Mutating a minibinder against an archaeal nucleotidyl transferase domain protein

The target is an archaeal polymerase nucleotidyl transferase domain-containing protein.

Target sequence: MDRTLDYPGLRILNIFFQDPYREVHLRQAAAQAQVSPSTAKRFLDEYTRLGLLTETQKANLHLFKANLDKASFRLWKTSLFLLKNENHLRHLASLYPDSSLTLYGSCATGTDAPGSDLDLLLITRLDQDPSPRQLDELSKKTQRTAQLLKYTPEEWEKKASEDKPFYERVIIDGIAISGPLPVVVN

Starting binder: SRVREIFVLPLEPDENGEPGFLALVMDIDRDTGDARLEAYSKVDSRKELRELLARYPDAEVIYLFPN

In silico complex, binder last:
């Protein structure tokens, strides 16, 4: 069904999306992506040419690493994360009509690593919290621990005034999953 | 100056042999290095890809492993 996530080039690139701080040599990449070393080399060299990866040579090994300084790498990572997980995120959002759901934090900026949280902000007038089962399923699917903050619009306005650095992080880095970004107008 | 770039990744053909693509539309400020994702989509045919690209005529299109 999901033809986008089983392409060999994406399997190679996903090594670095899963952990962008990892250094990987050719045979590791080939084994993890289940492709021949020659196929892995072709993809790794192309991604390095595009600036998505950097290559260093330590002794006789060529090591590849994500280029987190390259905006296109971070945006590719975030885009594929959203594409992979959009059904679960949209399902959560569908429980809250006339509301906003915003992804923020490292998953929104494409800098997330193993152990990172999945940071979600829900602005809604509905009292019902998402069930623990719904959040657990999202955490399992994304391989990130879902952390949901829920506010009414009035509570959010107060939070935004009391913690301006947090507000700015949500507005500047956040990605609207459903509804608008939660800009507070004074 | 701001530049629009579209990265196009080929996907495995569907059961009828029709090619698919993942397209990422990015707005990049080359002066600051800031970048914003304008759109992302999975398109299921060359026709749909042409239609997507036509919406962004000034964009630089970058094909990963072109045919």
């Amino acid at each position: 069904m999901d033809r986008t996530l089983d392409y060999p080039g994406l399997r190679i690139l996903n090594i670095f999306f899963q952990d962008p701080y990892r250094e990987v040599h050719l045979r590791q990449a080939a084994a993890q992506a289940q492709v021949s070393p020659s196929t892995a080399k072709r993809f790794l060299d192309e991604y390095t040419r595009l600036g998505l990866l950097t290559e260093t040579q330590k002794a006789n090994l060529h090591l590849f690493k994500a280029n987190l300084d390259k905006a296109s790498f971070r945006l590719w990572k975030t885009s594929l994360f959203l594409l992979k997980n959009e059904n679960h995120l949209r399902h959560l959002a569908s429980l809250y009509p006339d509301s906003s759901l915003t992804l923020y934090g490292s998953c929104a900026t494409g800098t997330d690593a193993p152990g990172s949280d999945l940071d979600l902000l829900l602005i809604t007038r509905l009292d019902q919290d998402p069930s623990p089962r719904q959040l657990d399923e999202l955490s399992k699917k994304t391989q990130r621990t879902a952390q949901l903050l829920k506010y009414t619009p009035e509570e959010w306005e107060k939070k935004a005034s009391e913690d301006k650095p947090f507000y700015e992080r949500v507005i500047i880095d956040g990605i609207a999953i459903s509804g608008p970004l939660p800009v507070v107008v004074n | 100056s701001r530049v629009r770039e579209i990265f196009v990744l080929p996907l495995e053909p569907d059961e009828n042999g029709e090619p698919g693509f993942l397209a990422l539309v990015m707005d990049i400020d080359r002066d600051t290095g800031d970048a914003r994702l304008e759109a992302y989509s999975k398109v299921d045919s060359r026709k749909e890809l042409r239609e997507l690209l036509a919406r962004y005529p000034d964009a630089e299109v970058i094909y990963l492993f072109p045919n």

All structures and changes in binding described here are the predictions of a computational model, and none has been observed experimentally.

Step 1 applies Y40L/F65Y to the starting binder, which serves as the reference until a better design replaces it. The binder's Tyr40, on its third strand, rests against target Leu82 and Leu83, while its loop residue Phe65 meets target Phe43, Glu46 and Tyr47. The pair is predicted to destabilize the complex and is dropped. No reliable pose emerges, so the loss of a ring at position 40 cannot be separated from the added hydroxyl at position 65.

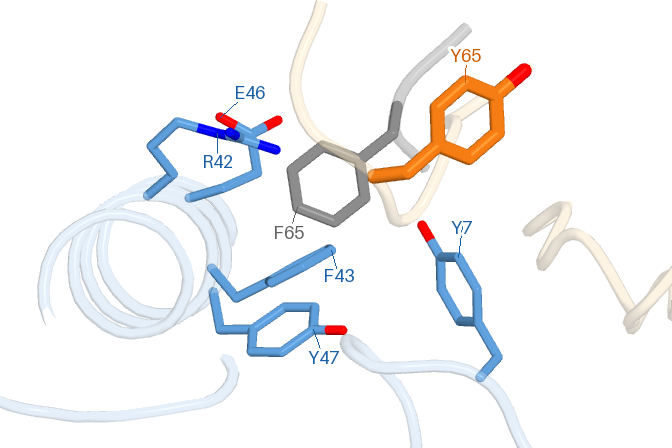
F65Y near target Phe43, Glu46 and Tyr47, with the old side chain in gray, the new one in orange and target residues in blue. Throughout, dashed lines are the polar contacts of just the one model drawn; the discussion ignores those that don't recur across predictions.

Step 2 is L24Y, on the binder's second strand, where the leucine lies against Trp76 and Ser79 of a target helix. Tyrosine comes out behind in the prediction, and Leu24 stays. The model cannot place this variant with confidence, but a long, rigid ring may be hard to fit where a strand presses against a helix.

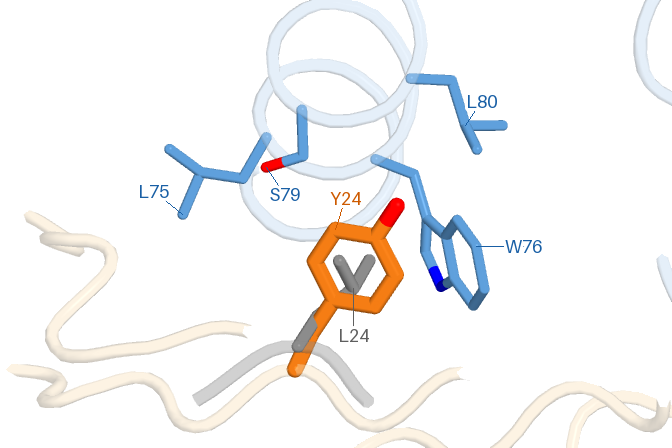
L24Y beside target Leu75, Trp76, Ser79 and Leu80.

Step 3, E12Q, concerns a binder loop residue whose backbone hydrogen-bonds to target Arg3. The calculation finds little difference, and the reference is unchanged. Gln12 keeps that bond, touches target Thr4 and bonds to the backbone of target Asp6, while binder Leu11 reaches target Leu5. A main-chain bond needs no particular side chain, which may be why the charge is dispensable.

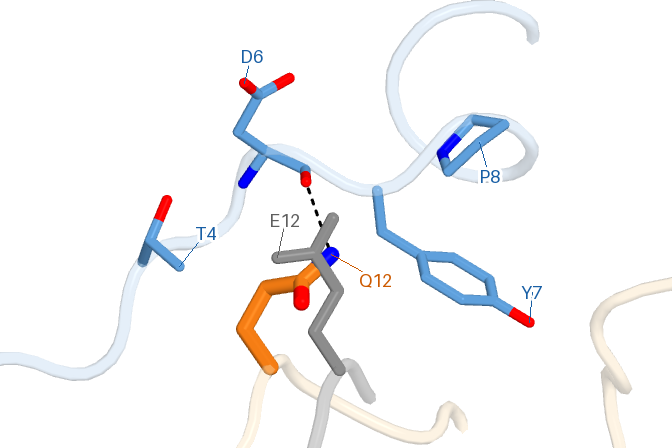
E12Q with target Thr4, Asp6, Tyr7 and Pro8.

Step 4 combines E18W/G20Y. The binder's Glu18 also bonds to target Arg3 through its backbone, and Gly20, on the second strand, only grazes that arginine. The variant is inferior by the score and is discarded. Its pose is uncertain; large rings could crowd the target's N-terminal segment or distort the binder, and either mutation could be responsible.

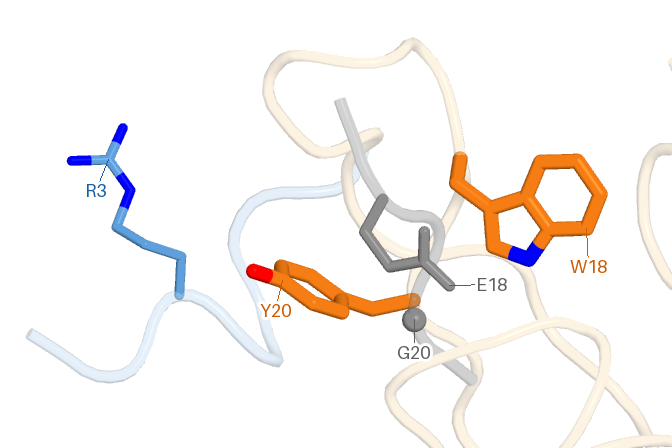
E18W/G20Y near target Arg3.

Step 5, Y40G/F65V, returns to the binder tyrosine on target Leu82 and Leu83 and the phenylalanine by target Phe43, Glu46 and Tyr47. The calculation disfavors the pair, so both rings remain. There is no trustworthy structure to inspect. Both replacements give up nonpolar surface, and glycine also tends to weaken a strand, but their effects are not resolved.

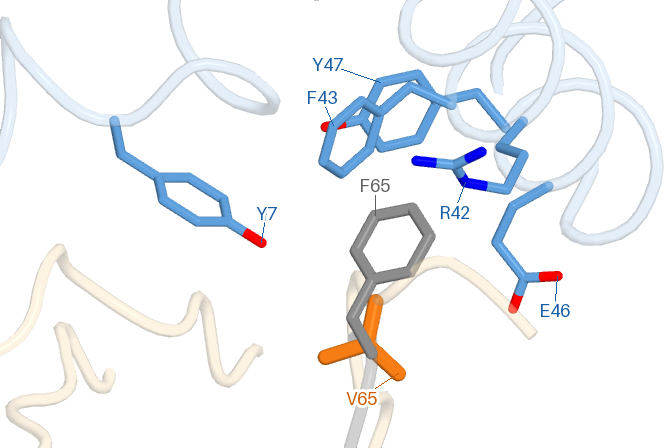
F65V facing target Tyr7, Arg42, Phe43, Glu46 and Tyr47.

Step 6 is D44Q, at a binder loop aspartate that forms a salt bridge with target Arg3. Predicted binding is about the same, and the mutation is not adopted. A neutral amide cannot form the ion pair, so that pair may be worth little, although the lack of a dependable pose leaves this in doubt.

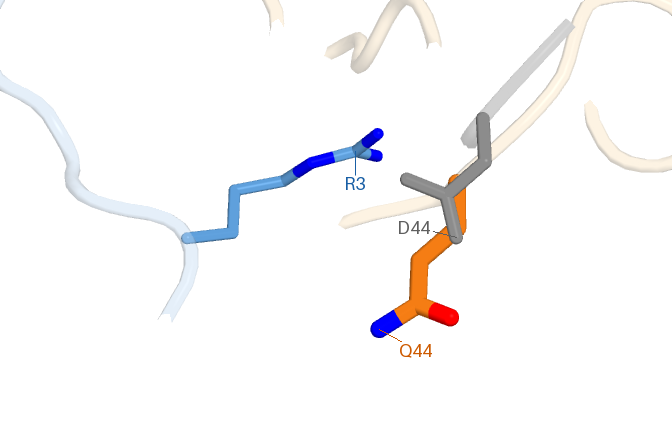
D44Q near target Arg3.

Step 7 introduces L9Q on the binder's first strand, where the leucine contacts target Tyr7, Leu10 and Trp76. The mutation is predicted to stabilize the complex greatly, and this design becomes the reference. Gln9 still lies against Leu10 and Trp76 but leaves Tyr7. Nearby, binder Glu12 gains a backbone-to-backbone hydrogen bond with target Asp6, and binder Leu11 meets target Leu5. Along the helix, binder Leu24 picks up target Leu75, while binder Leu24 and Leu37 lose Ser79 and binder Leu22 loses Leu83.

The glutamine shows no hydrogen bond of its own to the target, so the benefit may be indirect. A slender side chain with a polar tip could retain nonpolar contact through its methylene groups while letting the target's N-terminal segment settle against the binder's backbone.

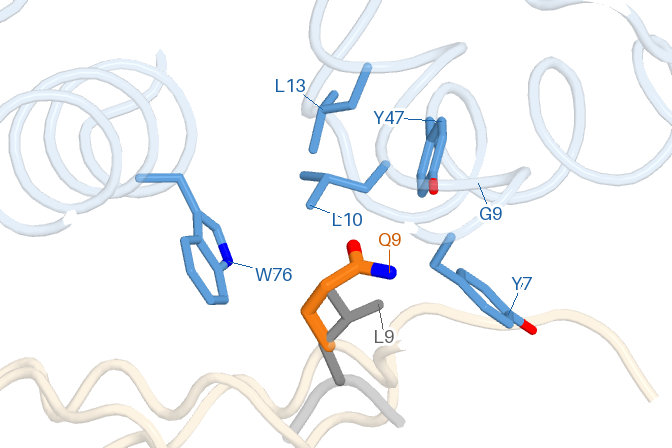
L9Q among target Tyr7, Leu10, Leu13, Tyr47 and Trp76.

Step 8 makes F65L alone. In the new reference, binder Phe65 only brushes target Tyr7 and Phe43. Leucine is expected to hurt badly and is rejected. It nevertheless contacts target Arg42, Phe43 and Glu46, and the binder's Pro66 and Asn67 gain contacts too. Elsewhere, the Glu12 backbone bond to target Asp6 disappears, and binder Leu11 and Lys42 lose target Leu5, though binder Leu22 now touches it. Local gains seem to be outweighed by a poorer hold on the target's N-terminal segment.

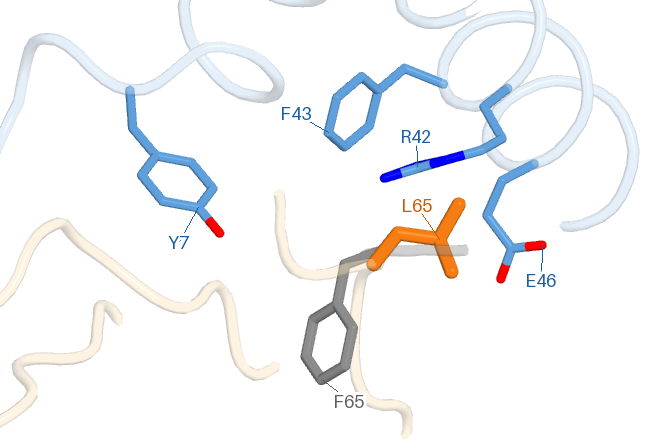
F65L with target Tyr7, Arg42, Phe43 and Glu46.

Step 9 is Y40Q, where the binder's tyrosine now spans target Ser79, Leu82 and Leu83. The variant falls far behind in the prediction, and Tyr40 is retained. Gln40 hydrogen-bonds to Ser79 and touches Leu83, but gives up Leu82, and binder Lys42 loses target Leu5. The new bond probably cannot repay the loss of a broad ring over the leucines. That reading also fits the earlier paired variants with leucine or glycine here.

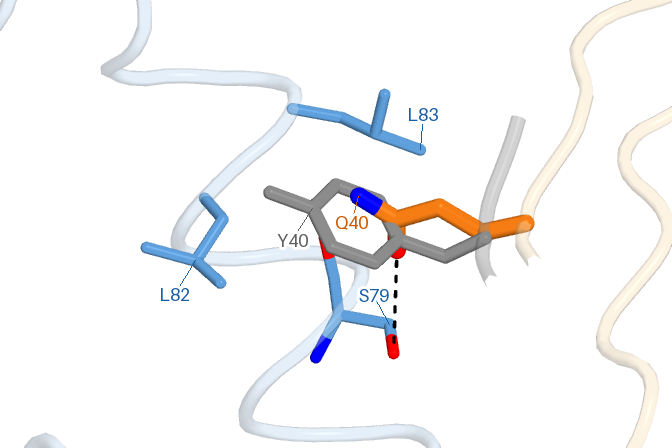
Y40Q against target Ser79, Leu82 and Leu83.

Step 10 joins L11R/K42Y. The binder's Leu11, on the first strand, and Lys42, on the third, both contact target Arg3 and Leu5, and the lysine also forms a salt bridge with target Asp2. The combination is strongly disfavored by the calculation and is set aside. The model offers no credible pose. Arginine would bring positive charge near Arg3, and tyrosine would remove the salt bridge, so either could contribute.

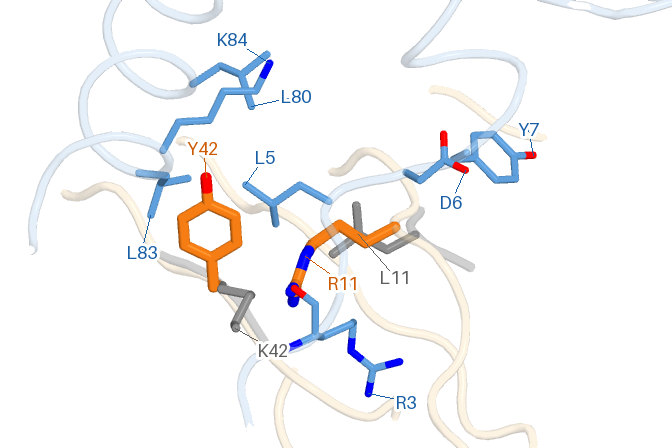
L11R/K42Y laid onto the earlier design's pose, near target Arg3, Leu5, Asp6, Leu80 and Leu83.

Step 11, E18I, revisits the binder glutamate whose backbone bonds to target Arg3. It is neither superior nor inferior by the score, and the reference stands. Ile18 preserves the bond, and binder Leu22 adds contacts with target Leu5 and Leu83. As at position 12, the main chain appears to matter more than the charge.

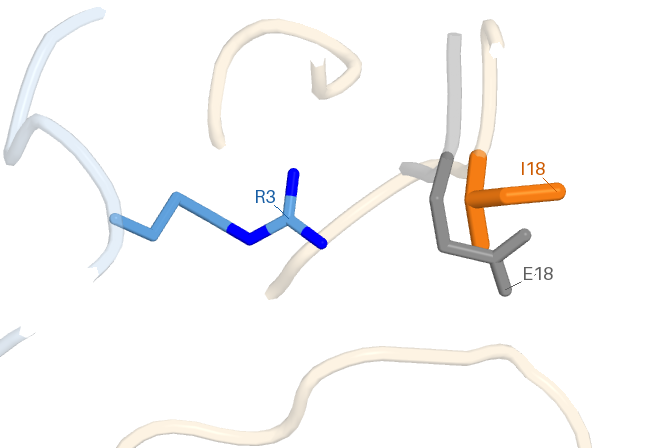
E18I near target Arg3.

Step 12 pairs L11I/E12D. Binder Leu11 sits on target Arg3 and Leu5, while binder Glu12 makes backbone bonds to Arg3 and Asp6 and lies against Asp6 and Tyr7. The prediction is essentially unchanged, and neither mutation is carried forward. Ile11 keeps the leucine's partners. Asp12 keeps the backbone bonds, although it loses Tyr7 and holds its negative charge close to Asp6. These conservative replacements are probably tolerated because the main interactions survive.

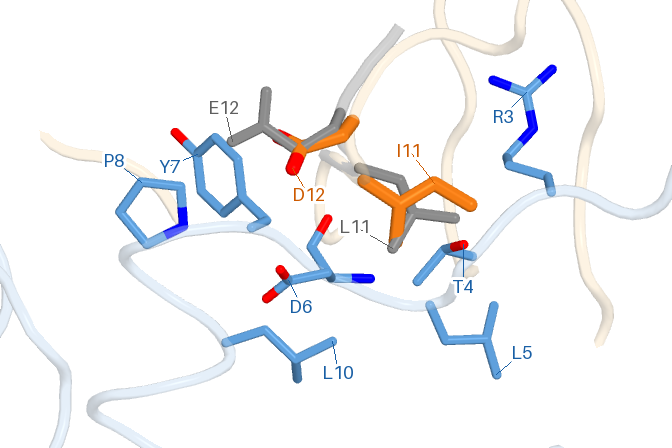
L11I/E12D along target Arg3, Leu5, Asp6 and Tyr7.

Step 13 is L11A, shortening the binder side chain that rests on target Arg3 and Leu5. It is predicted to destabilize the complex severely, so Leu11 stays. Ala11 touches target Thr4 instead. Binder Glu12 loses its backbone bonds to Arg3 and Asp6, and binder Glu18 loses its bond to Arg3; new bonds from binder Arg36 and Tyr40 to other parts of the target do not compensate. A sizeable nonpolar side chain here seems to hold the target's segment in position for backbone bonding.

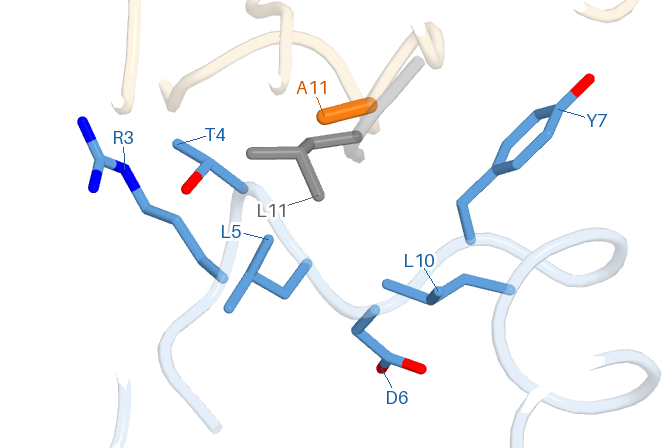
L11A beside target Arg3, Thr4, Leu5 and Asp6.

Step 14 combines L11I/P13N, changing the same leucine on target Arg3 and Leu5 together with a binder loop proline that lightly touches Arg3. This variant is far inferior by the score and is not kept. Ile11 only skims target Thr4, Asp6 and Tyr7, and Asn13 has no persistent partner. Arg3 loses its bond to binder Glu12 and its salt bridge with binder Asp14. Since isoleucine is tolerated in step 12, suspicion falls on the loss of a proline that stiffens the loop, although P13N is not tested alone.

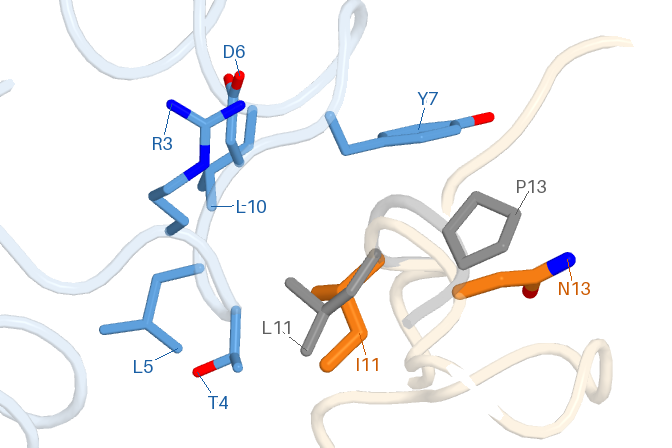
L11I/P13N near target Arg3, Thr4, Leu5, Asp6 and Tyr7.

Step 15 is G20S, at the binder glycine on the fringe of target Arg3. The mutation is expected to hurt, and glycine is retained. Ser20 makes no lasting target contact, while Arg3 loses its contacts with binder Leu11 and Asp14 and its bond to Glu12. The site may need glycine's small size or backbone freedom, which would also fit the result with tyrosine in step 4.

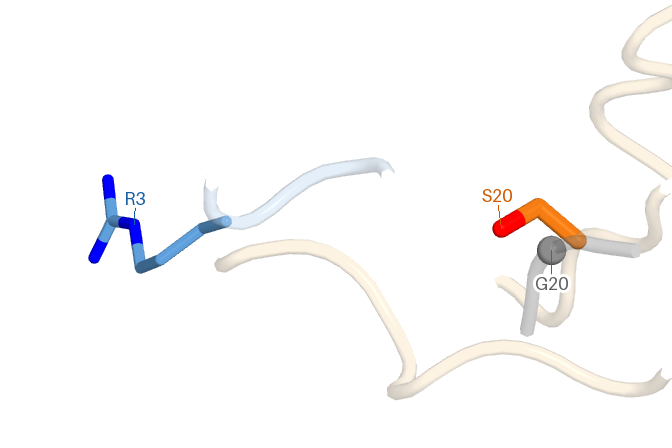
G20S near target Arg3.

Step 16 applies F7H/M26L. The binder's Phe7, on the first strand, touches target Ser72, and Met26, on the second, lies across target Ala71, Ser72 and Leu75. The pair comes out ahead in the prediction and joins Gln9 in the new reference. His7 contacts target Trp76, and Leu26 keeps Ser72 and Leu75. Binder Leu22, Leu24 and Leu37 gain target Leu83, Ser79 and Leu75, respectively, while binder Ile62 loses target Leu50. The sheet may sit more snugly along the helix, but neither mutation can be credited separately.

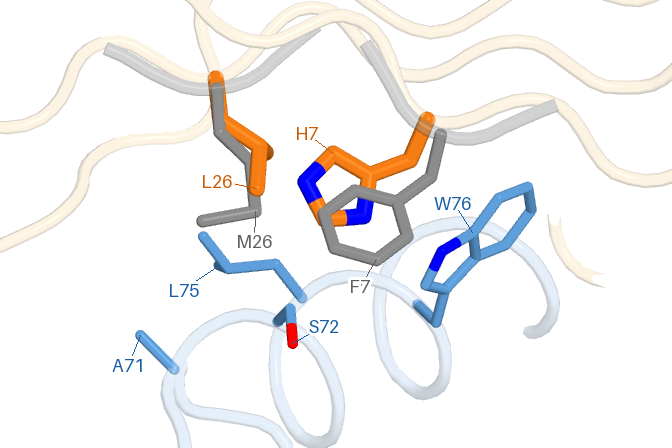
F7H/M26L against target Ala71, Ser72, Leu75 and Trp76.

Step 17 is Q9V/P10V, where binder Gln9 contacts target Leu10 and Trp76 and binder Pro10 rests on target Tyr7. The calculation disfavors the pair by a wide margin, and the reference is kept. Val9 reaches only Trp76, and Val10 scarcely meets Tyr7. Binder Glu12 loses its backbone bond to target Asp6, and binder Leu11 and Asp14 lose contact with target Arg3. Valine may be too short at position 9, or the proline may be needed to shape the strand; this variant cannot distinguish the two.

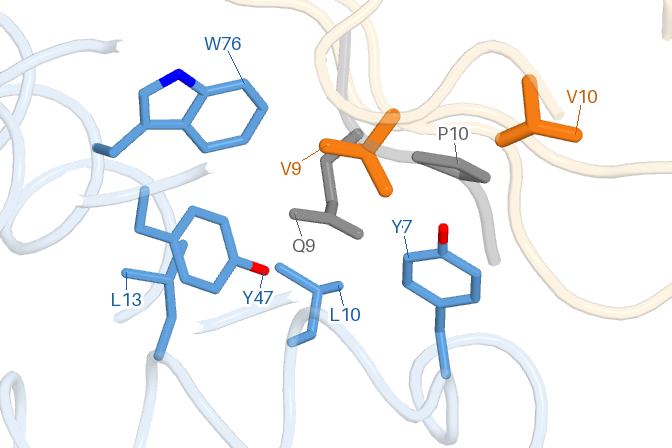
Q9V/P10V among target Tyr7, Leu10, Leu13, Tyr47 and Trp76.

The best design overall is that of step 16, carrying F7H/L9Q/M26L. It is predicted to bind far better than the starting binder, and its interface is modelled with confidence.

Final binder: SRVREIHVQPLEPDENGEPGFLALVLDIDRDTGDARLEAYSKVDSRKELRELLARYPDAEVIYLFPN

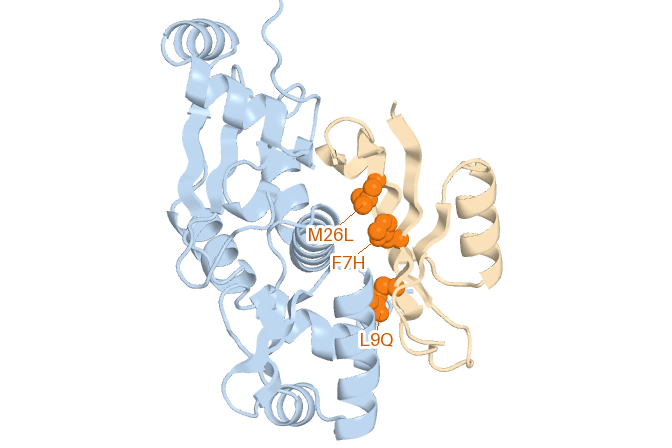
The final complex, with the target in pale blue, the binder in pale orange and the side chains that differ from the start as orange spheres.

The predictions favor a binder that holds two parts of this target together. Against the helix from Ser72 to Leu83, they favor a largely nonpolar sheet face, with leucine at binder position 24 and a broad tyrosine at 40, and they prefer His7 and Leu26 as a pair. Next to target Leu10 and Trp76, glutamine at position 9 gives the largest predicted gain.

Along the target's N-terminal segment, the calculation favors backbone hydrogen bonds to Arg3 and Asp6, apparently supported by leucine, or possibly isoleucine, at binder position 11. Gly20 and Phe65 are best left in place, as are Pro10 and Pro13 on the weaker evidence of paired mutations. The charges at 12, 18 and, less certainly, 44 appear optional. The predictions argue against shrinking position 11, adding bulk at 20 or 24, trading the ring at 40 for a hydrogen bond, and gaining contacts elsewhere at the expense of the hold on the target's N-terminal segment.